Mutating an antibody Fv against phosphoribosyl-ATP diphosphatase

The target is phosphoribosyl-ATP diphosphatase from Flavobacteriia, an enzyme of histidine biosynthesis.

Target sequence: MSKKFPFLKKLEHQMEEAKLNDSEYKRIRKKYRSGAAQIAKKMGEEAVEMVIASGEESDEDFLEESADVLYYYLLALHNRGFSLRDVLLILKNRHKDA

Starting Fv: VH: QVQLQESGPGLVKPSETLSLTCTVSGFSISTLHLHWVRQAPGKGLEWLGVILISGSTSYNTPFTSRLTISVDTSKNQFSLKLSSVTAADTAVYYCARSLLSYIDHWGQGTLVTVSS VL: EIVLTQSPDFQSVTPKEKVTITCRASQSDFIEIHWYQQKPDQSPKLLIKHTDELESGIPSRFSGSGSGTDFTLTINSLEAEDAATYYCQQRELFRLTFGQGTKLEIK

Backbone model:
Amino acid sequence: MSKKFPFLKKLEHQMEEAKLNDSEYKRIRKKYRSGAAQIAKKMGEEAVEMVIASGEESDEDFLEESADVLYYYLLALHNRGFSLRDVLLILKNRHKDA
Amino acid sequence: QVQLQESGPGLVKPSETLSLTCTVSGFSISTLHLHWVRQAPGKGLEWLGVILISGSTSYNTPFTSRLTISVDTSKNQFSLKLSSVTAADTAVYYCARSLLSYIDHWGQGTLVTVSS
Amino acid sequence: EIVLTQSPDFQSVTPKEKVTITCRASQSDFIEIHWYQQKPDQSPKLLIKHTDELESGIPSRFSGSGSGTDFTLTINSLEAEDAATYYCQQRELFRLTFGQGTKLEIK
């Protein structure tokens, strides 16, 4: 997984470091300081924008909103002390049962 | 700058409750997962439990009926209570923190002896 | 519940030699391993996270590798101060599991 998507590994590493340390990744740290409610609000707003884009907007707009959903989704996971790995394990276990 | 420090009585009588406090500095206790781990003399590391960022707790199976982990955000402290102790609970007790799956900082450790 | 079994339990080592410690998981499902060093009368210290990522401030002679059920900690050119007990660790859900430890002593 990480070999196939090296930027995804890099992004999660930055989110991990920003949560553990105050000295790096100022933009991410600012988002953590805004709090769990604000992160959840942003994720919900981007999800709505993605839904609108899927029906009415260009492929470029859809991809932009999809990227924003992914970003805030990962940020919300890291803010609670989880990573994409935790979610993928759940999905992997569901696939085995199906 | 990140520091965790255990405090509490070093001697506890059998059947009583072992009570420890971890005081932290250099981070807010509400931003990371907080663990208790112990080590009996000459033995390996034994995970006791965690209080998650959400405030939910998870305890190692042998301790589910005896262990309580709680947090006091205003004092930047979290605590351990282990009831009905026996000599088998004699150990060095560590508090620790994690974000994901690993512990990046440990407390100094405090020896608790269970003896009559 | 995943059990971690380390090998060997104990090893007497000579400075400057290469040392390899193994950690075997009882199940292979999406496991990653973290490694800790514990010197006598000290608390554990993180060495390697996420199987192969060296923690900041840890000497480059330490490395980690592995996948599936088999993981290794390697010390290239052992130093005298590396005499310690080493633990592997994983997390399943919210539970942390430690291996039983590997003690290294200097000959």
């Amino acid at each position: 997984m990480s070999k196939k998507f090296p930027f995804l590994k890099k992004l999660e590493h930055q989110m991990e470091e920003a949560k553990l340390n105050d000295s790096e990744y100022k933009r991410i740290r600012k988002k953590y300081r805004s709090g769990a409610a604000q992160i959840a609000k942003k994720m919900g707003e981007e999800a709505v924008e993605m839904v609108i884009a899927s029906g009415e907007e260009s492929d470029e707009d859809f991809l932009e909103e999809s990227a924003d959903v992914l970003y805030y989704y990962l940020l919300a996971l890291h803010n609670r002390g989880f990573s994409l790995r935790d979610v993928l394990l759940i999905l992997k276990n569901r696939h085995k049962d199906a | 700058q990140v520091q965790l420090q255990e405090s509490g009585p070093g001697l506890v009588k059998p059947s009583e409750t072992l009570s420890l406090t971890c005081t932290v500095s250099g981070f807010s206790i509400s931003t990371l997962h907080l663990h208790w781990v112990r080590q009996a003399p000459g033995k390996g590391l034994e995970w006791l439990g965690v209080i998650l960022i959400s405030g939910s707790t998870s305890y190692n199976t042998p301790f589910t009926s005896r262990l309580t982990i709680s947090v006091d955000t205003s004092k930047n402290q979290f605590s351990l209570k282990l009831s009905s102790v026996t000599a088998a609970d004699t150990a060095v007790y560590y508090c620790a923190r994690s974000l994901l799956s690993y512990i990046d900082h440990w407390g100094q450790g405090t020896l608790v002896t269970v003896s009559s | 519940e995943i059990v971690l079994t380390q090998s060997p339990d104990f090893q007497s080592v000579t400075p400057k030699e290469k040392v390899t410690i193994t950690c075997r998981a009882s199940q292979s499902d999406f496991i990653e391993i973290h490694w800790y060093q514990q010197k006598p009368d000290q608390s554990p210290k993180l060495l390697i996270k996420h199987t192969d990522e060296l923690e900041s401030g840890i000497p480059s002679r330490f490395s980690g590798s592995g996948s599936g059920t088999d993981f290794t900690l390697t010390i290239n050119s052992l130093e005298a101060e590396d005499a310690a007990t080493y633990y592997c660790q994983q997390r399943e859900l919210f539970r942390l599991t430690f291996g039983q430890g590997t003690k290294l002593e200097i000959k």

The site is mostly helical. One target helix presents Glu16, Glu17, Lys19 and Leu20, another ends at Arg80, and a short loop through Gly81 and Phe82 leads into a helix where Leu88 and Leu89 lie among Arg85, Lys92 and Lys96. Binder residues carry a VH or VL label, and the rest are the target's. Numbering is sequential along each chain, not by an antibody scheme. All structures and binding effects here are predicted from computed interfaces, not measured. Each candidate is made from, and compared with, the best design so far, the incumbent.

1. Should the binder carry VH Leu32→Phe + VL Glu53→Ile, its predicted affinity rises, making this the incumbent. In CDR-H1, the leucine packs on Leu20, whereas the phenylalanine only grazes Lys19 and Leu20. In CDR-L2, the isoleucine gives up the glutamate's faint contact with Lys9 and His13. Contacts with His78 and Arg85 are also lost elsewhere, so the interface offers no clear explanation for the gain.

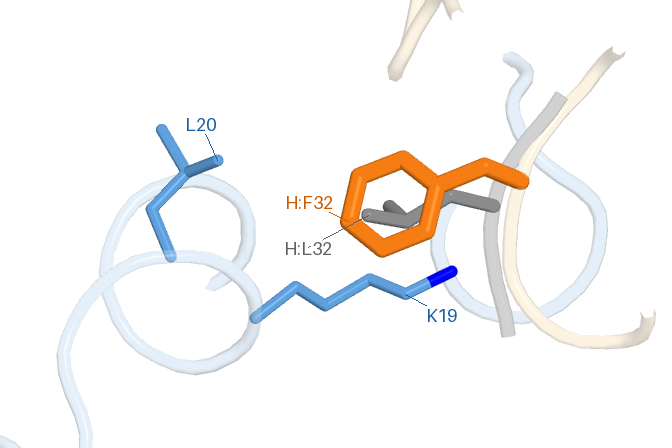
VH Leu32→Phe beside Lys19 and Leu20, with the old side chain gray, the new one orange and target residues blue. Each close-up shows one of several predicted models, with close polar atoms joined by dashes; a bond that most other predictions lack is treated as absent in the text.

2. After VL Asp29→Gly + VL Lys49→Asp, the binder is predicted to hold the target far more loosely than the incumbent does. The CDR-L1 aspartate normally pairs with Lys92 and Lys96, and the framework lysine with Glu17. The candidate cannot be placed reliably, but removing those charge pairs while setting a carboxylate near Glu17 is a plausible cause.

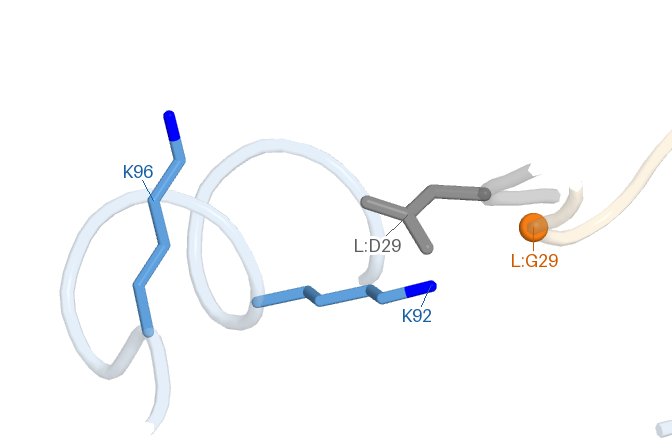
VL Asp29→Gly with target Lys92 and Lys96.

3. In the VL Asp29→Ser + VL Phe30→Trp candidate, the modelled interaction is about as strong, and the incumbent stays. The serine loses the salt bridges to Lys92 and Lys96 and only brushes Leu89. Its CDR-L1 neighbour, now tryptophan, keeps the backbone hydrogen bond to Arg85 and extends its packing from Leu89 and Lys92 to Met1 and Leu88. The extra burial may offset the lost charge pairing.

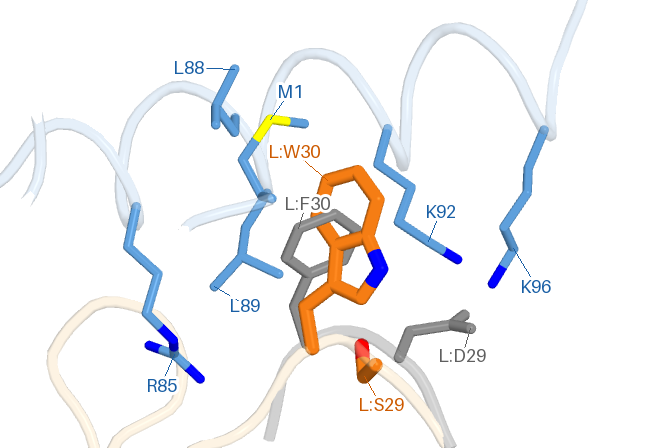
VL Asp29→Ser + VL Phe30→Trp with target Met1, Arg85, Leu88, Leu89, Lys92 and Lys96.

4. The VH Leu99→Lys + VH Tyr102→Leu candidate is predicted to engage the target far less strongly than the incumbent. In CDR-H3, the original leucine lies against Glu16, Lys19 and Leu20, and the tyrosine hydrogen-bonds to Glu16. No dependable pose emerges for the replacements. Leucine cannot supply that hydrogen bond, and lysine may sit poorly beside Lys19 and Leu20.

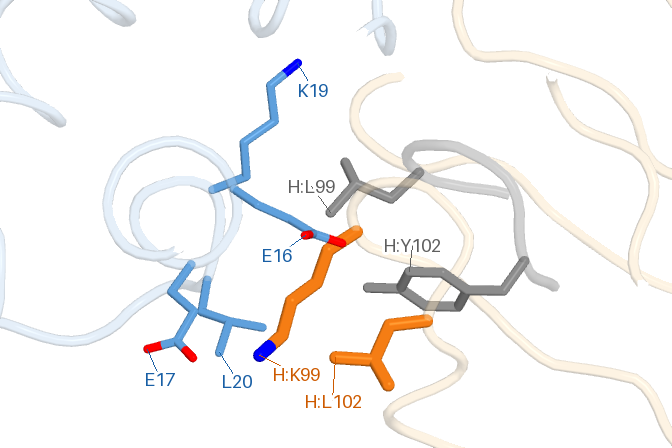
VH Leu99→Lys + VH Tyr102→Leu with target Glu16, Glu17, Lys19 and Leu20.

5. Should the binder carry VH Arg97→Lys + VL Lys49→Tyr, its computed affinity holds roughly steady, and neither mutation is kept. Either basic residue at VH 97, in CDR-H3, only skims Leu20. The tyrosine replaces the salt bridge to Glu17 with a hydrogen bond and rests against His13, suggesting that a neutral donor can also serve Glu17.

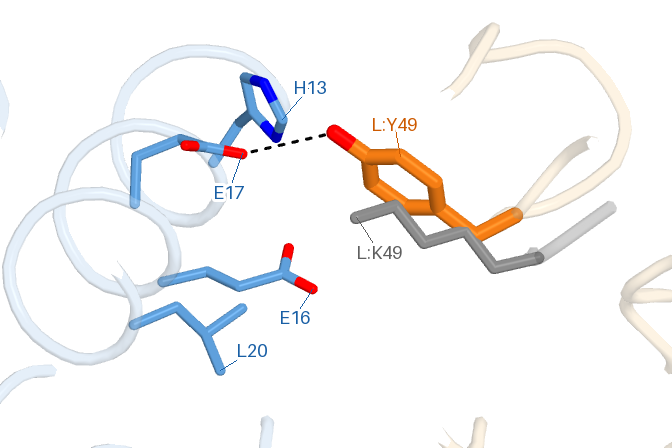
VL Lys49→Tyr with target His13, Glu16, Glu17 and Leu20.

6. After VH Arg97→Val + VL Lys49→Thr, the predicted grip is looser than the incumbent's. Neither new residue keeps a stable hold on the target, so the Glu17 salt bridge goes unreplaced. VH Leu99 also leaves Glu16, although VH Phe27 picks up Leu20. Threonine is probably too short to reach Glu17 as lysine and tyrosine do, but the valine may share the blame.

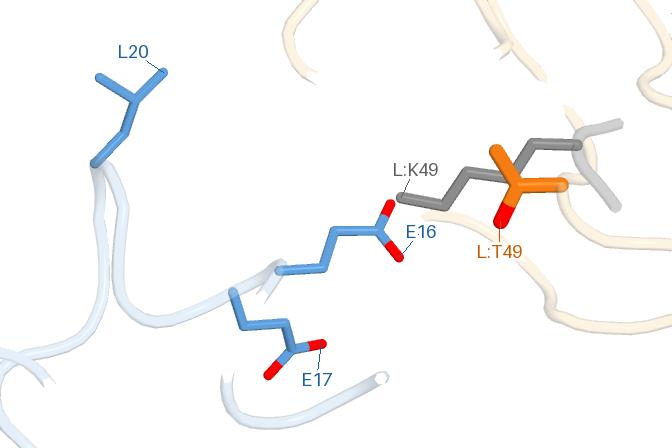
VL Lys49→Thr with target Glu16, Glu17 and Leu20.

7. In the VL Asp29→Thr + VL Phe94→Gln candidate, predicted binding is essentially preserved, and the incumbent stands. The threonine trades the salt bridges to Lys92 and Lys96 for a glancing contact with Leu89. In CDR-L3, glutamine packs on Phe82 as the phenylalanine does, so that contact needs no ring. New packing of VH Phe32 on Leu20 and VH Leu100 on His78 may help balance the loss.

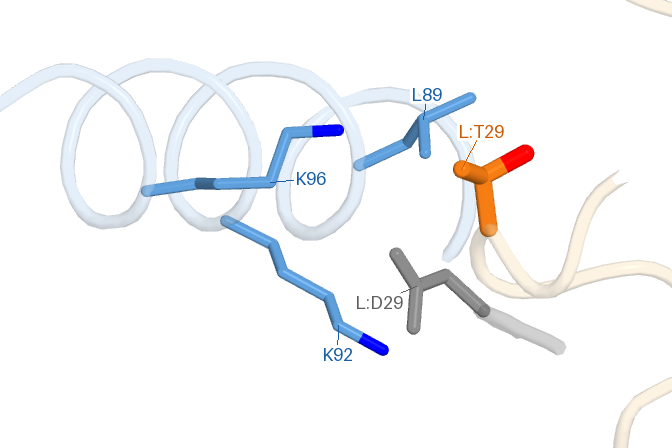
VL Asp29→Thr with target Leu89, Lys92 and Lys96.

8. The VH Leu34→Asn + VL Phe30→Leu candidate is predicted to engage the target more strongly and becomes the incumbent. VH 34, in CDR-H1, has no lasting target contact in either form. VL Leu30 retains the backbone bond to Arg85 and the packing on Leu89 and Lys92, and adds Leu88. VH Phe32 also settles onto Leu20, and VH Leu100 onto His78. A branched aliphatic side chain may nest well among the target's leucines, though the asparagine could contribute indirectly.

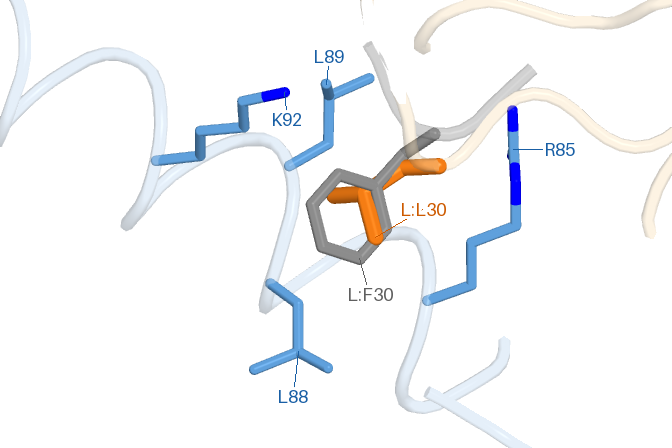
VL Phe30→Leu with target Arg85, Leu88, Leu89 and Lys92.

9. Should the binder carry VH Phe32→Ala + VH His33→Asn, its expected affinity falls steeply. In the incumbent's CDR-H1, the phenylalanine covers Leu20, while the histidine lies on Gly81 and hydrogen-bonds to its backbone. The candidate has no trustworthy binding geometry. Presumably the smaller side chains leave this surface poorly covered, but their separate effects are unknown.

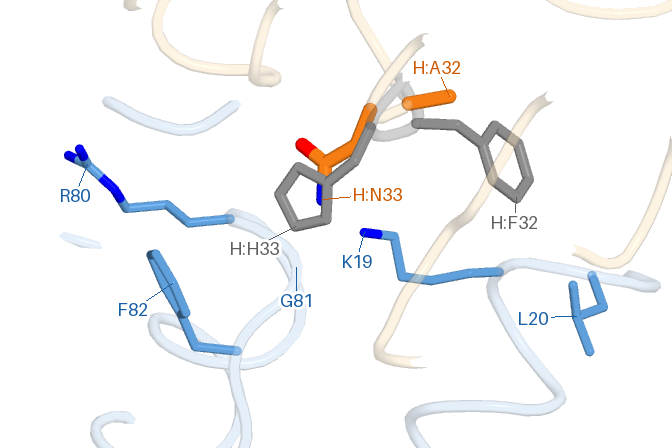
VH Phe32→Ala + VH His33→Asn with target Lys19, Leu20, Arg80, Gly81 and Phe82.

10. After VH Leu99→Trp + VH Tyr102→Arg, the modelled hold is far looser than the incumbent's. The tryptophan stays on Lys19 and Leu20 but exchanges Glu16 for Asn79 and Gly81. The arginine forms a salt bridge to Glu16 in place of the tyrosine's hydrogen bond and packing. These contacts look reasonable and do not explain so large a drop. Crowding in CDR-H3, or the cost of burying a charge, might.

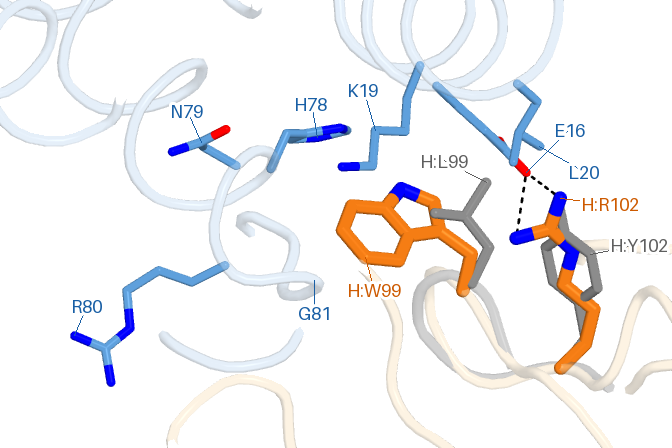
VH Leu99→Trp + VH Tyr102→Arg with target Glu16, Lys19, Leu20, Asn79 and Gly81.

11. In the VH Ser54→Lys + VL Asp29→Thr candidate, the predicted interaction is weakened. The CDR-H2 lysine, like the serine, scarcely reaches Arg80. The threonine packs on Lys92 without a salt bridge, and VH Phe32 slips off Leu20, though CDR-L3 gains packing on Leu89 and Ile90. Since candidate 7 tolerates this threonine, positive charge near Arg80 is a suspect, although the backgrounds differ.

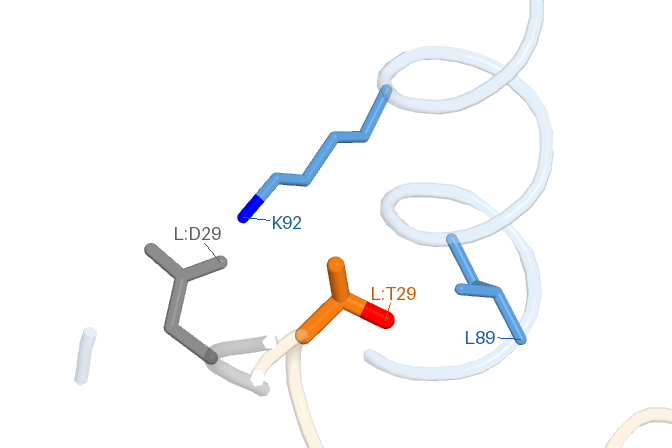
VL Asp29→Thr with target Leu89 and Lys92.

12. The VH Ser54→Gly + VL Asp52→Gly candidate is predicted to engage the target about as strongly as the incumbent, which is retained. VH 54 still only brushes Arg80, and VL 52, in CDR-L2, loses a marginal contact with Lys9. Elsewhere, VL Asp29 gains a salt bridge to Lys96 while VL Leu30 leaves Lys92. Both removed side chains appear peripheral.

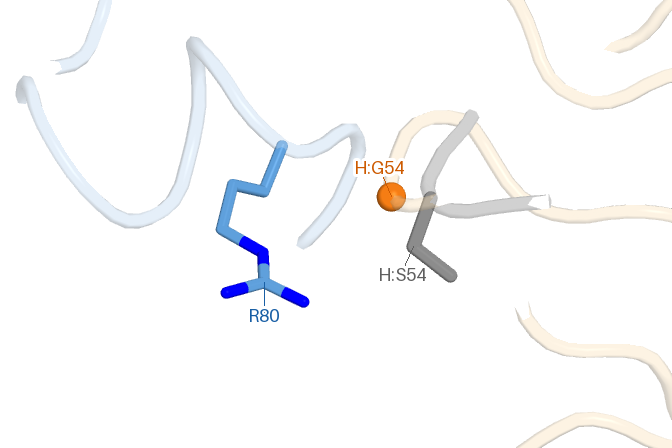
VH Ser54→Gly with target Arg80.

13. Should the binder carry VL Leu30→Tyr + VL Phe94→Trp, its predicted affinity falls. The tyrosine keeps the backbone bond to Arg85 and the packing on Leu89 and Lys92, but swaps Leu88 for Met1. The tryptophan remains on Phe82. Around Arg85, VL Glu32 gains a salt bridge and VL Arg91 loses a backbone hydrogen bond, so the larger rings may shift how VL sits on this helix.

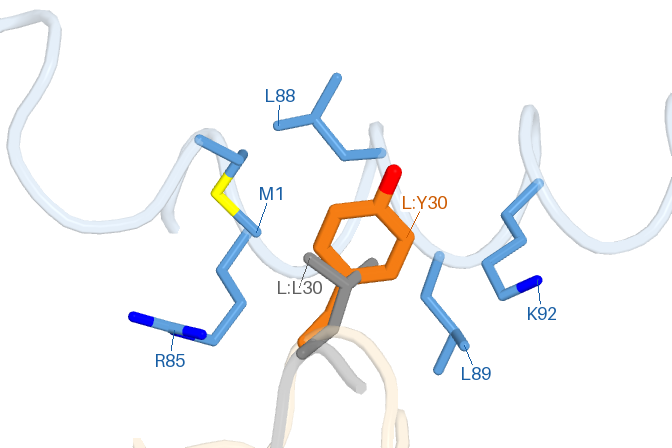
VL Leu30→Tyr with target Met1, Arg85, Leu88, Leu89 and Lys92.

14. After VH Leu99→Ala + VL Glu92→Gln, the binder is predicted to hold on more tightly, and it takes over as incumbent. The alanine keeps Leu20 but releases Glu16 and Lys19. In CDR-L3, the glutamine packs on Leu89, which the glutamate hardly reaches. VH Thr31 gains a backbone hydrogen bond to Lys19, and VL Asp29 a salt bridge to Lys96. Less bulk may let VH seat better, and a neutral amide should be easier to bury against leucine; either could account for the gain.

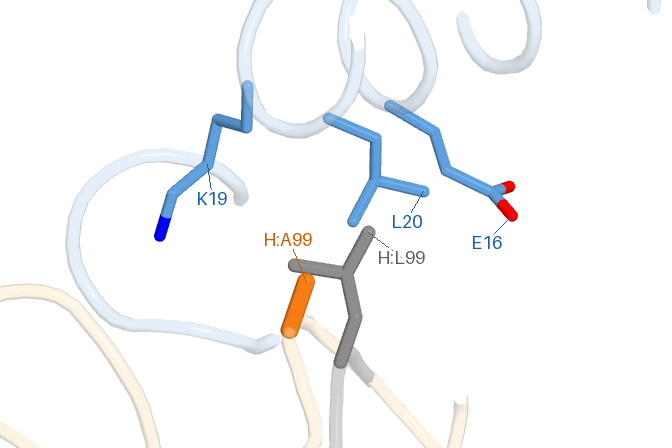
VH Leu99→Ala with target Glu16, Lys19 and Leu20.

15. In the VH His33→Asp + VL His50→Tyr candidate, the computed interaction is greatly weakened. In CDR-L2, the tyrosine reproduces the histidine's hydrogen bond and packing with Glu16. The aspartate, however, loses Gly81 altogether and merely grazes Arg80. It is the likelier cause, since a carboxylate offers neither a ring to lie on the glycine nor a donor for a backbone carbonyl.

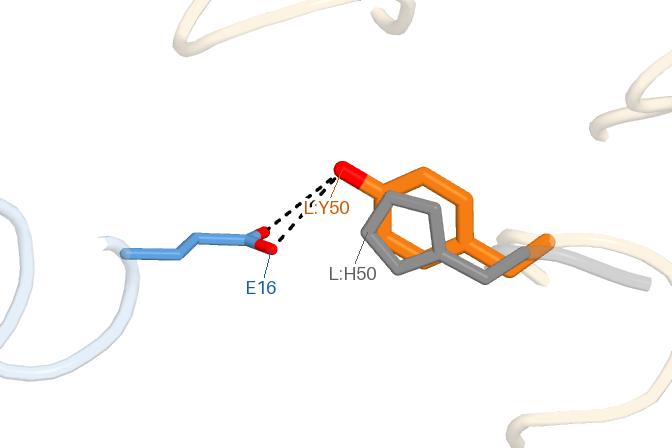
VL His50→Tyr with target Glu16.

16. The VH Ile53→Glu + VL Gln92→Ile candidate is expected to engage the target far less strongly than the incumbent. VL 92 still packs on Leu89, but VH 53, in CDR-H2, comes off Arg80 and forms no salt bridge. Hydrogen bonds from VH Thr31, VH His33 and VH Tyr102 disappear, although VH Ser101 now bonds to Glu16. Nonpolar packing against Arg80 may help position the whole VH face.

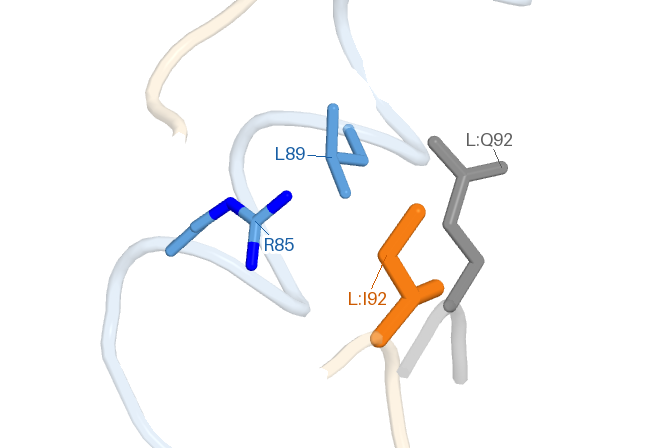
VL Gln92→Ile with target Arg85 and Leu89.

17. Should the binder carry VH Tyr102→Lys + VL Phe94→Tyr, its modelled affinity drops. The lysine makes a salt bridge to Glu16 but lacks the original ring's packing, while VL 94 stays on Phe82. VL Asp29 also loses Lys96, and VL Leu30 loses Lys92. Together with candidate 10, this suggests that charge pairing with Glu16 is a poor substitute for VH Tyr102.

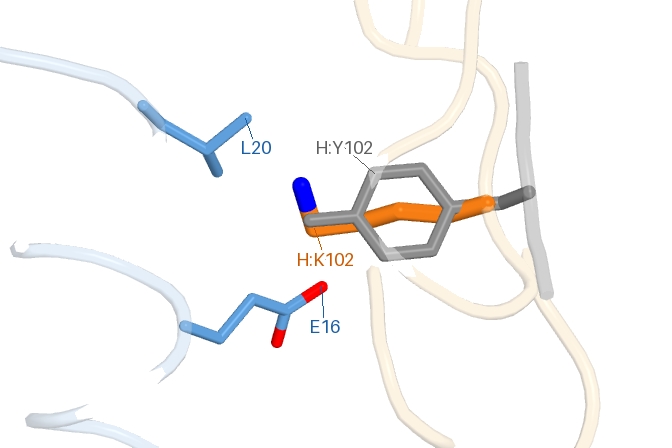
VH Tyr102→Lys with target Glu16 and Leu20.

18. After VL Asp29→Phe + VL Leu30→Gln, the binder is predicted to hold on more loosely than the incumbent. The phenylalanine leans on Leu89 and Lys92, replacing the salt bridges to Lys92 and Lys96. The glutamine keeps only the backbone bond to Arg85, giving up Leu88, Leu89 and Lys92. A polar side chain probably suits this hydrophobic patch poorly, and the lost charge may add to the cost.

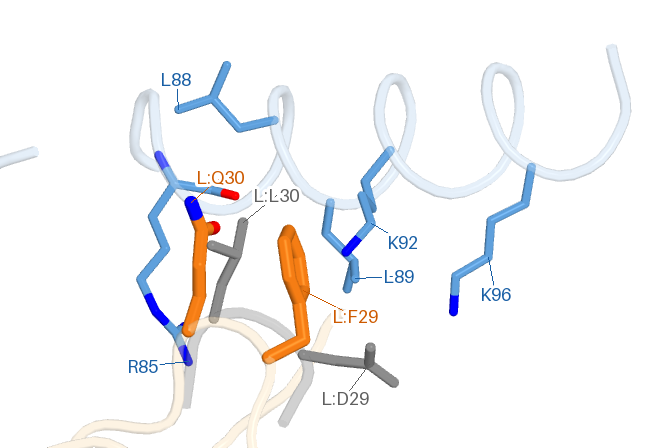
VL Asp29→Phe + VL Leu30→Gln with target Arg85, Leu88, Leu89, Lys92 and Lys96.

The best design overall is candidate 14, carrying VH Leu32→Phe + VH Leu34→Asn + VH Leu99→Ala + VL Phe30→Leu + VL Glu53→Ile + VL Glu92→Gln. Its predicted binding is far better than that of the starting Fv, and its interface is modelled with moderate confidence.

Final Fv: VH: QVQLQESGPGLVKPSETLSLTCTVSGFSISTFHNHWVRQAPGKGLEWLGVILISGSTSYNTPFTSRLTISVDTSKNQFSLKLSSVTAADTAVYYCARSALSYIDHWGQGTLVTVSS VL: EIVLTQSPDFQSVTPKEKVTITCRASQSDLIEIHWYQQKPDQSPKLLIKHTDILESGIPSRFSGSGSGTDFTLTINSLEAEDAATYYCQQRQLFRLTFGQGTKLEIK

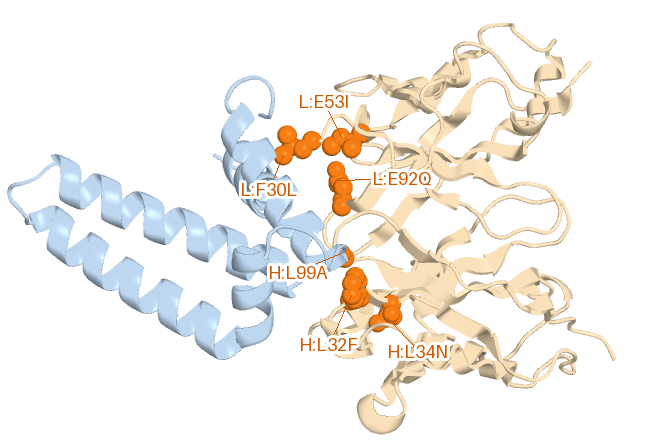
The final complex, with the target pale blue, the binder pale orange and side chains that differ from the start as orange spheres.

Because the mutations come in pairs, what the target wants at any one position is an inference. In VH, the predictions favor His33 on target Gly81, a nonpolar Ile53 against target Arg80, and Tyr102 offering both ring and hydroxyl to target Glu16. VH Leu100, never varied, spans Glu16 and the target loop. Over Leu20, they favor VH Phe32 and a small nonpolar residue at VH 99.

In VL, they favor leucine at position 30 against target Leu88 and Leu89, neutral glutamine at VL 92, and a long hydrogen-bond donor, lysine or tyrosine, at VL 49 for Glu17. VL His50 bonds to Glu16, and the unvaried VL Arg91 pairs with Asp86. VL Asp29 complements Lys92 and Lys96 but seems replaceable when packing improves elsewhere, and VL 94 reaches Phe82 with every side chain tried.

The predictions disfavor short or acidic residues at VL 49, glutamine or tyrosine at VL 30, asparagine or aspartate at VH 33, and great bulk or positive charge at VH 99. They also argue against trading a well-packed side chain at VH 53 or VH 102 for a charged one, even when the opposite charge lies directly across the interface.